# Designing a minibinder against a YopX domain protein

A tryptophan sits on a β-strand of the target, a YopX protein domain-containing protein, at a site it shares with phenylalanines, aliphatic side chains and several charged groups. The binder has 64 residues and meets this site with a helix and a strand. Every structure and outcome here comes from computer prediction, with no experimental confirmation.

Target sequence: MREIKFRVWDNLEKAYLKEEDIGIDNLGNVFIFEGYDNNDADLWYARILLDPDNERYVIEQATGMKDENGNEIFVNDIVEMHYFEQYAGPGEVEKTVTGVVSKDSIGCFTRVGDKKYYWLHYLEDAEYYGDTKYNEELELLGNIHENPELLEEEK

Starting binder: MDKETVIEIFLQAYEKVKDLPSGEYVYTIKPEDSESKEYLIVTIVVDRDAKEIRLKGIVKEEEN

Co-folded model of the target and the binder:
């Protein structure tokens, strides 16, 4: 069973939350459990972050995939995706795209503008794509918050 | 007290204070019958400037 992990970007502080014990409830409230002061037993520190306009905190789920170096990949990461098409006629060519990691009801994908490049590894059965299969390798480059320059088009 | 019980207490207190102005709010919770008639004092801070609600502490007390 895959473990569900999250990270939270703070648009005001321009940083990811550093706390290790972050929870998300069924209503989307972000909880931080900071531990307790054991000197006076039963003292606990916890907080709920308020985001009434939904403009400050961005919750990003882990995809369950890691890049070539073992780094865990989250939604809104920026990756370089390398793949081959198996029926590309004579002379297979490795194809490369750079884009934003996203997820929908079908699966995880690399988004490049309006195009979605679904990860075949995330789909349990390659028959979803019919006779075309993609083998992909992912390289983590950054994320949309800290590295927006990676998404600028070439001129 | 374990983490799950603390979270449950905090969520219950949050529901009581989530619409209140900034301030410190103190609640008593009487657990099921106990020999010593212990109760819990829960302190919650609503901080609209920092945009958070904090659990400040849960302290056991005894009647008398």
């Amino acid at each position: 069973m895959r473990e569900i992990k999250f990270r939270v970007w703070d648009n005001l502080e321009k940083a990811y939350l550093k706390e290790e014990d972050i929870g998300i409830d069924n209503l989307g409230n972000v909880f931080i459990f900071e531990g307790y002061d054991n000197n006076d037993a039963d003292l606990w520190y916890a907080r709920i972050l308020l985001d009434p306009d939904n403009e400050r905190y961005v919750i990003e789920q882990a995809t369950g995939m890691k890049d070539e170096n073992g780094n865990e990949i989250f939604v809104n990461d920026i990756v370089e995706m390398h793949y081959f098409e198996q029926y590309a006629g004579p002379g297979e060519v490795e194809k490369t795209v750079t884009g934003v990691v996203s997820k929908d009801s079908i699966g995880c994908f690399t988004r490049v503008g309006d195009k979605k490049y679904y990860w075949l590894h995330y789909l349990e059965d390659a028959e979803y794509y019919g006779d075309t299969k993609y083998n992909e390798e992912l390289e983590l480059l950054g994320n949309i918050h800290e590295n927006p320059e990676l998404l600028e088009e070439e001129k | 007290m374990d983490k799950e019980t603390v979270i449950e207490i905090f969520l219950q207190a949050y529901e009581k204070v989530k619409d209140l102005p900034s301030g410190e709010y103190v609640y008593t919770i009487k657990p099921e019958d106990s020999e010593s008639k212990e109760y819990l004092i829960v302190t919650i801070v609503v901080d609209r400037d920092a945009k958070e609600i904090r659990l400040k502490g849960i302290v056991k007390e005894e009647e008398n």

At the outset, the binder's first helix lays V6, I7, F10, L11 and Y14 against a surface that includes the target's F31, F33, W44, A46 and I48. Its third strand pairs with the target backbone at A46, I48 and L50. Binder residues K3, E52 and K60 form salt bridges with the target's D21, R47 and D42, respectively. Each step makes one swap in the template, the best design so far, and is judged against it.

## 1. S22->D

S22->D is predicted to be harmful. The serine lies in a binder loop and has no lasting contact with the target, yet with aspartate there the complex cannot be modelled with confidence. The contacts do not explain this, and serine stays.

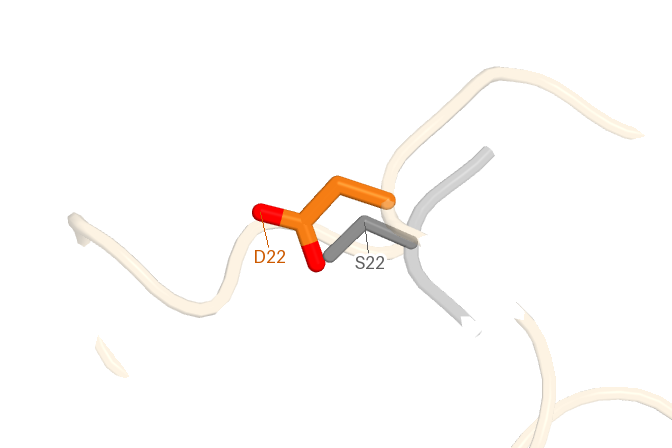
S22->D has no target residue near enough to draw; close-ups show the old side chain in gray, the new in orange and target residues in blue. Dashes in these pictures mark polar contacts in a single prediction; the description keeps to bonds found in a majority of the models.

## 2. V6->Y

In the first helix, V6->Y comes out harmless in the prediction. Valine rests against the target's F33 and W44. Tyrosine keeps W44, trades F33 for A46 and hydrogen-bonds to the W44 backbone. The exchange appears to be an even one, so the template keeps valine.

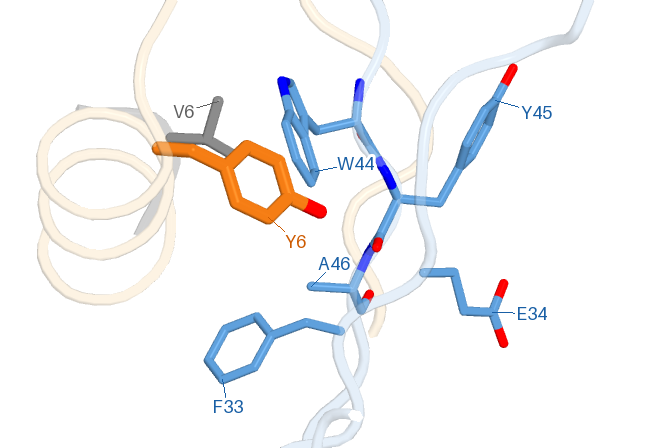
V6->Y with the target's F33, W44, Y45 and A46.

## 3. R48->M

The loop swap R48->M is predicted to be neutral. Arginine only grazes the target's L50, whereas methionine settles against it. That is a reasonable hydrophobic pairing, but it brings no clear gain and is not adopted.

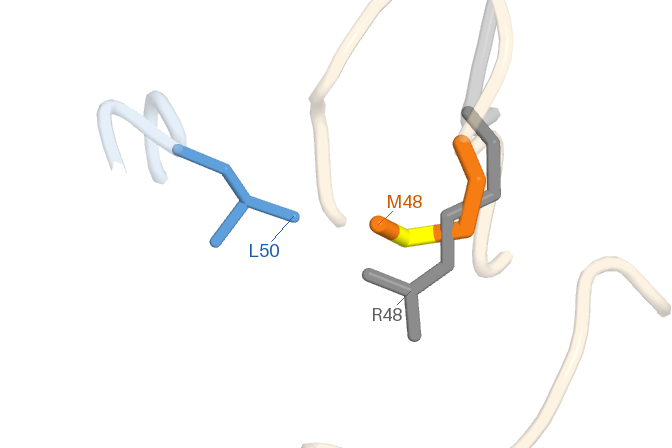
R48->M beside the target's L50.

## 4. E52->R

The prediction for E52->R is severely harmful. Glutamate on the binder's pairing strand forms a salt bridge with the target's R47, and the arginine variant has no reliable docked arrangement. Replacing an attraction with two facing positive charges is the likely cause. E52 stays.

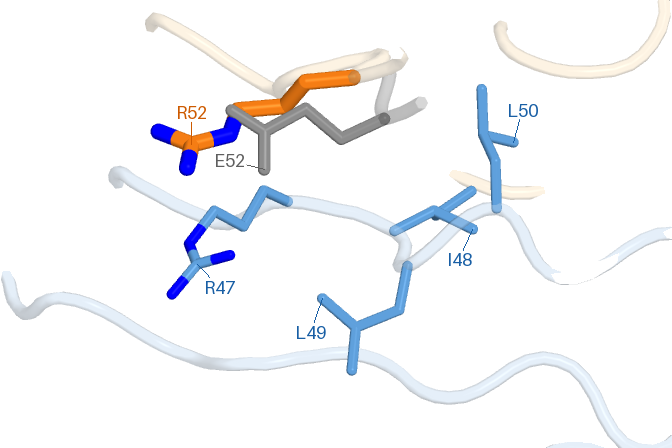
E52->R with the target's R47, I48, L49 and L50.

## 5. Y14->E

Y14->E, in the first helix, is predicted to be very helpful and gives the new template. Tyrosine leans on the target's I48. Glutamate keeps that contact and also lies against the target's D25, while binder L11 shifts from the target's F31 to D25.

Two nearby carboxylates should repel, so charge does not account for the gain. Perhaps the smaller side chain lets the helix seat better, though the contacts cannot establish that.

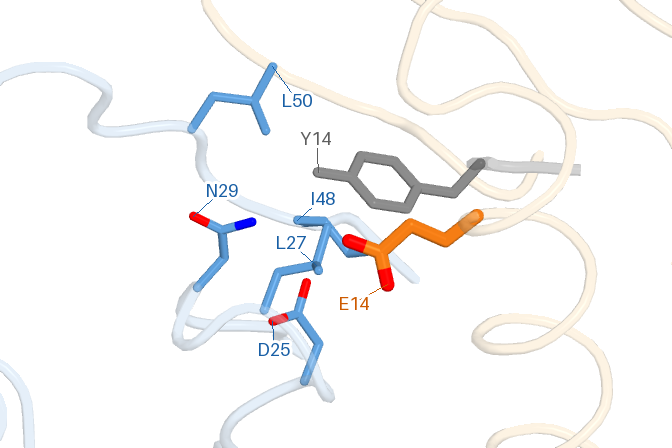
Y14->E among the target's D25, L27, N29, I48 and L50.

## 6. F10->V

Shrinking a helix residue with F10->V is harmless, as modelled. Phenylalanine spans the target's A46, R47 and I48, while valine meets W44 and A46. Binder residues L40, L55 and K56 pick up the target's W44, I48 and Y45, respectively, which may compensate for the missing ring. The template retains F10.

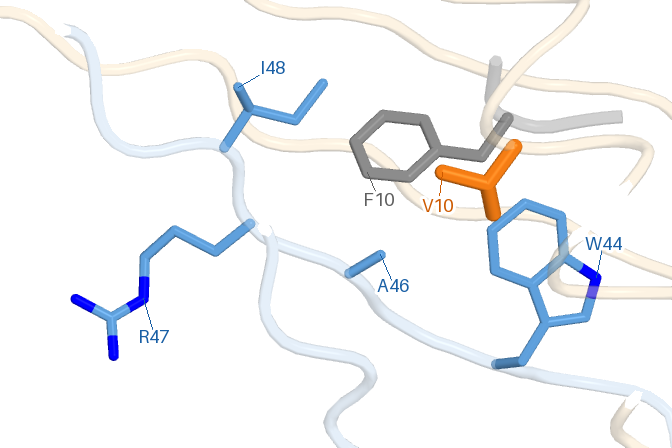
F10->V with the target's W44, A46, R47 and I48.

## 7. F10->D

At the same position, F10->D is predicted to do major harm. Aspartate holds none of the ring's contacts, and the binder moves on the target. Binder K3 loses its salt bridge to D21, V6 leaves W44, and R54 ends up near the like-charged target R47. Since valine is tolerated, the position probably needs a nonpolar side chain more than an aromatic one. The swap is dropped.

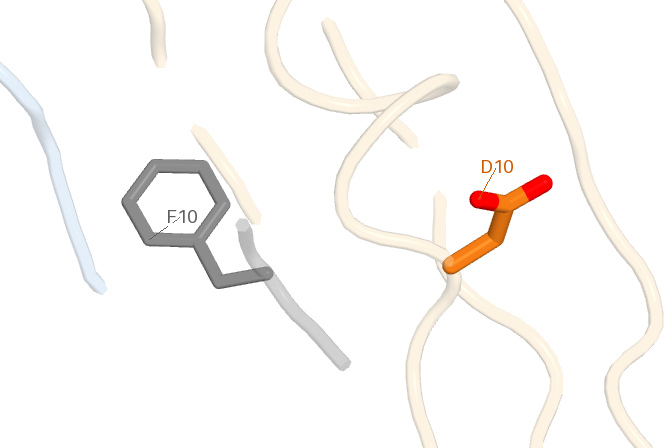
F10->D with the old binder overlaid on the new pose and no target residue within drawing range.

## 8. V59->L

V59->L proves helpful in the prediction and joins E14 in the template. Valine, far along the binder's third strand, just brushes the target's A41. Leucine lies against the target's D42 and makes a backbone hydrogen bond with it, extending the strand pairing.

That bond does not use the side chain, so leucine presumably helps by changing how the strand sits. The helix adjusts too: F10 moves from the target's R47 and I48 to W44 and Y45, and L11 regains F31.

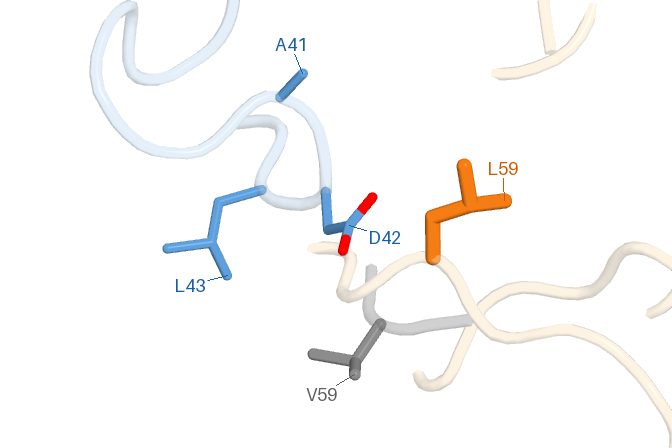
V59->L alongside the target's A41, D42 and L43.

## 9. I9->L

No real change is predicted for I9->L. Neither side chain at this helix position keeps in touch with the target, and both are hydrophobic and of the same size. Isoleucine remains.

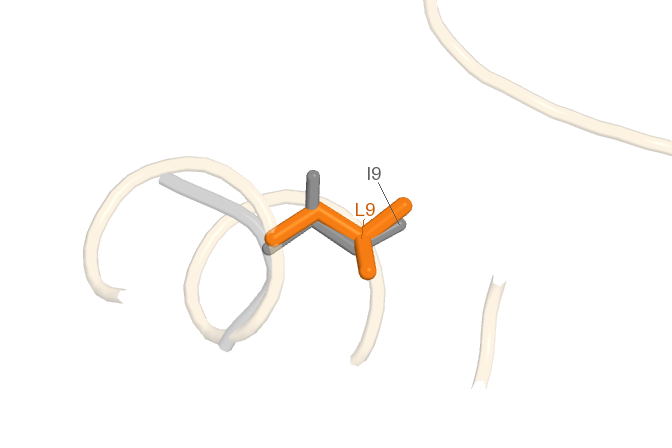
I9->L, with no target residue close enough to show.

## 10. G57->L

Adding a side chain with G57->L is computed to be harmless. Glycine already hydrogen-bonds to the backbone of the target's W44. Leucine preserves that bond and adds contact with the tryptophan, while binder V6 gains the target's F33. There is evidently room here, but filling it earns nothing clear, and glycine stays.

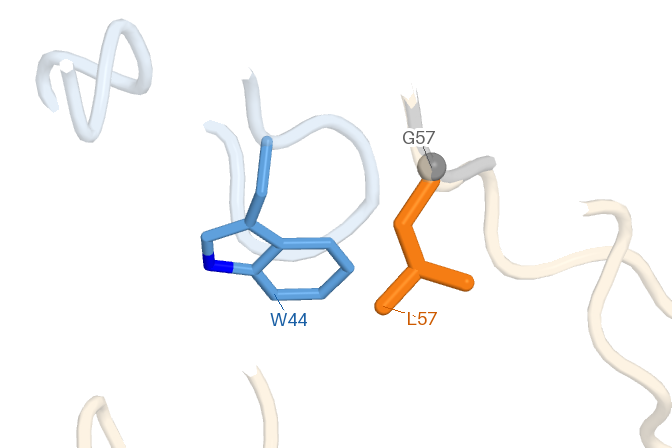
G57->L next to the target's W44.

## 11. L55->F

L55->F is also predicted to be harmless. Both residues make the strand's backbone hydrogen bond to the target's A46, and both cover A46 and I48. This patch seems to accept an aliphatic or an aromatic partner, and the template keeps leucine.

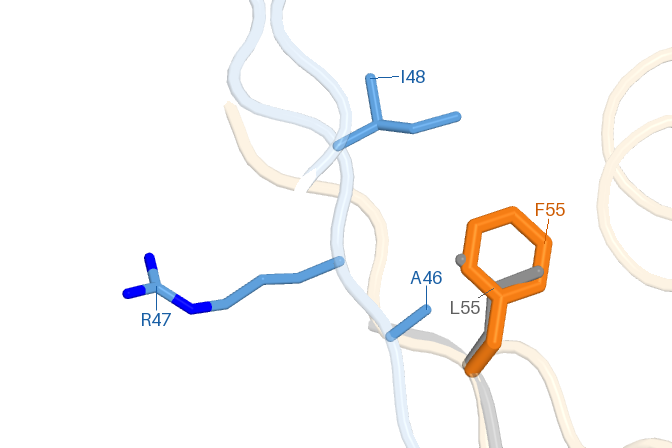
L55->F with the target's A46, R47 and I48.

## 12. E14->R

Reversing the charge with E14->R is predicted to be very harmful. Glutamate sits against the target's D25 and I48, so arginine might seem to offer a salt bridge, but the variant cannot be placed confidently on the target. Glutamate outperforms both tyrosine and arginine, which suggests that bulk may matter more here than charge matching. E14 is kept.

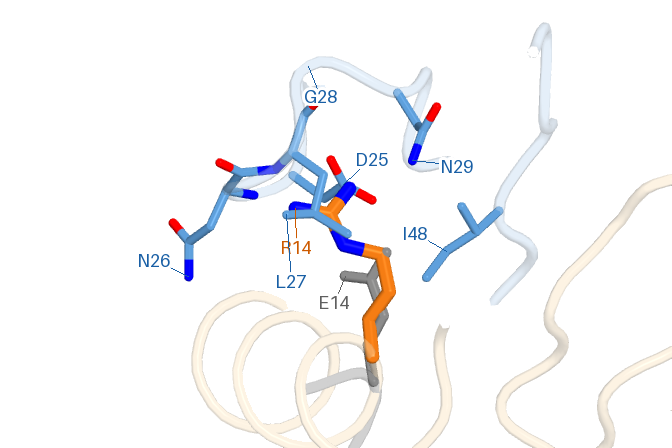
E14->R overlaid on the earlier design's pose, with the target's D25, N26, L27, N29 and I48.

## 13. E4->K

Early in the helix, E4->K has a neutral predicted effect. Glutamate makes only glancing contact with the target's M1, and lysine has no persistent partner. Either charge appears acceptable at this margin of the interface, so E4 remains.

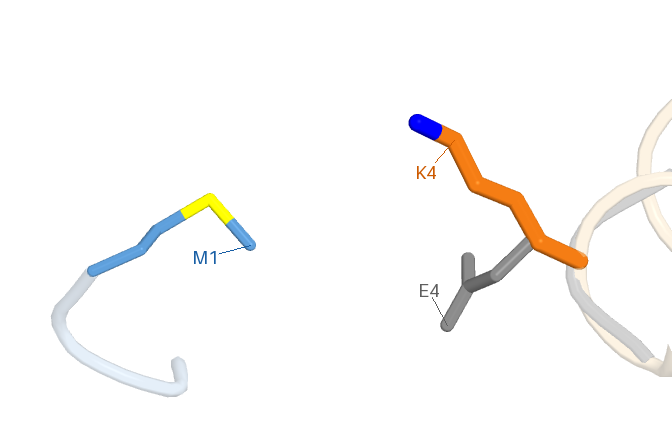
E4->K near the target's M1.

## 14. E4->M

E4->M is strongly harmful by prediction. Methionine, like lysine, finds no stable target contact, but other helix contacts change. Binder F10 slips from the target's W44 and Y45 back to R47 and I48, L11 loses D25, and V6 gains F33.

The position may prefer a charged, water-facing residue, although nothing at position 4 itself explains so large a loss. The template is unchanged.

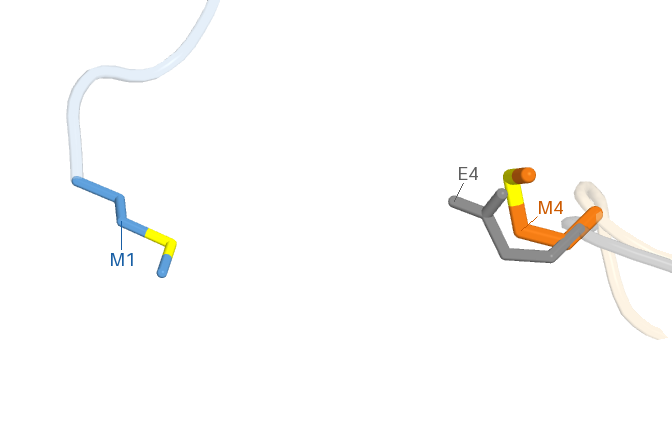
E4->M near the target's M1.

## 15. K51->F

On the pairing strand, K51->F is predicted to be harmless. Lysine and phenylalanine both hydrogen-bond through the backbone to the target's L50 and rest against L50 and P52. Lysine's aliphatic stem apparently serves as well as a ring, and it stays.

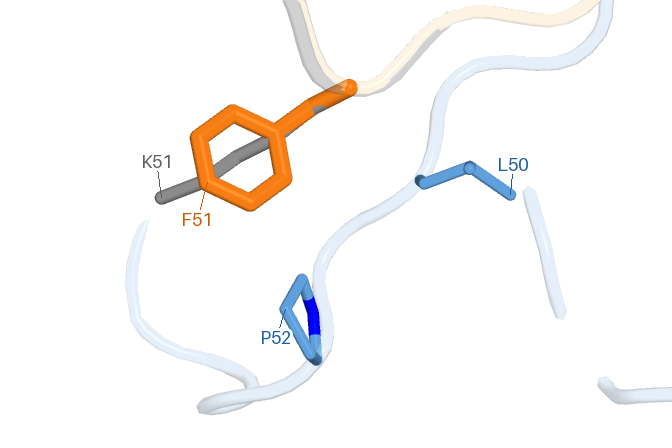
K51->F with the target's L50 and P52.

## 16. I58->M

The modelled effect of I58->M is negligible. Both strand residues contact the target's L43, so a branched and a flexible hydrophobic side chain seem equally suitable. The swap is not carried forward.

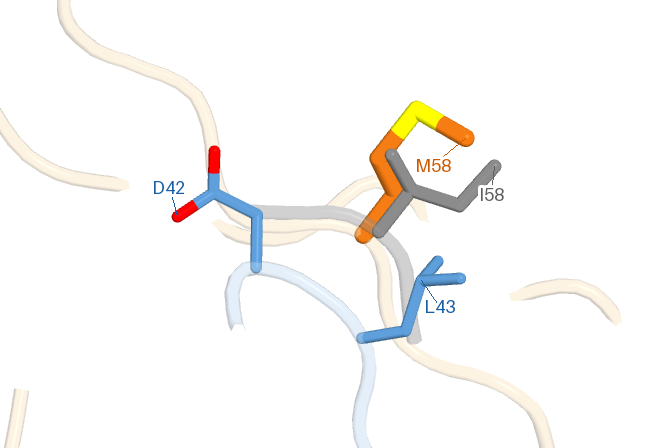
I58->M beside the target's D42 and L43.

## What this target wants

The best design carries Y14->E and V59->L. It is predicted to be far better than the start, and its interface is modelled with confidence.

Final binder: MDKETVIEIFLQAEEKVKDLPSGEYVYTIKPEDSESKEYLIVTIVVDRDAKEIRLKGILKEEEN

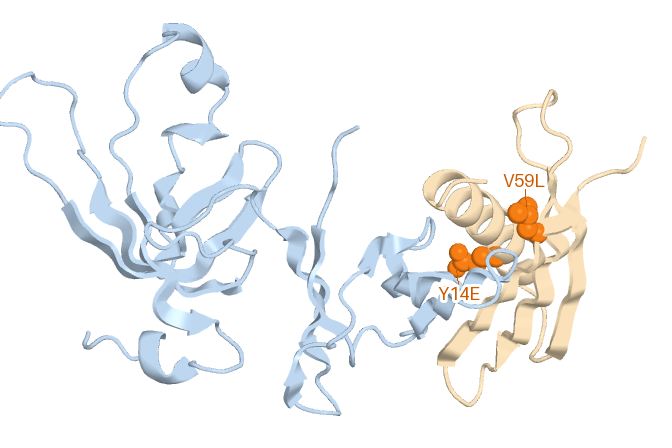
The final complex, with the target in pale blue, the binder in pale orange and the side chains that differ from the start as orange spheres.

The predictions favor a binder strand that pairs along the target's backbone: K51 with L50, I53 with I48, L55 with A46, G57 with W44 and L59 with D42. Side chains have some latitude at binder positions 51, 55, 57 and 58, where the hydrophobic replacements tried change little. Leucine is preferred to valine at 59, and position 52 is best kept acidic opposite the target's R47.

On the helix, the favored design presents nonpolar V6, I7, F10 and L11 to the target patch formed by F31, F33, W44, Y45 and A46. At the ends, binder K3 pairs with the target's D21 and binder K18 rests on L27, though neither position was varied. Position 10 accepts phenylalanine or valine, and position 14 does best with glutamate despite the nearby target D25.

The predictions argue against aspartate at binder position 10, arginine at 14 or 52, and a return to tyrosine at 14. They also disfavor methionine at 4 and aspartate at 22, so even positions with little or no target contact need care.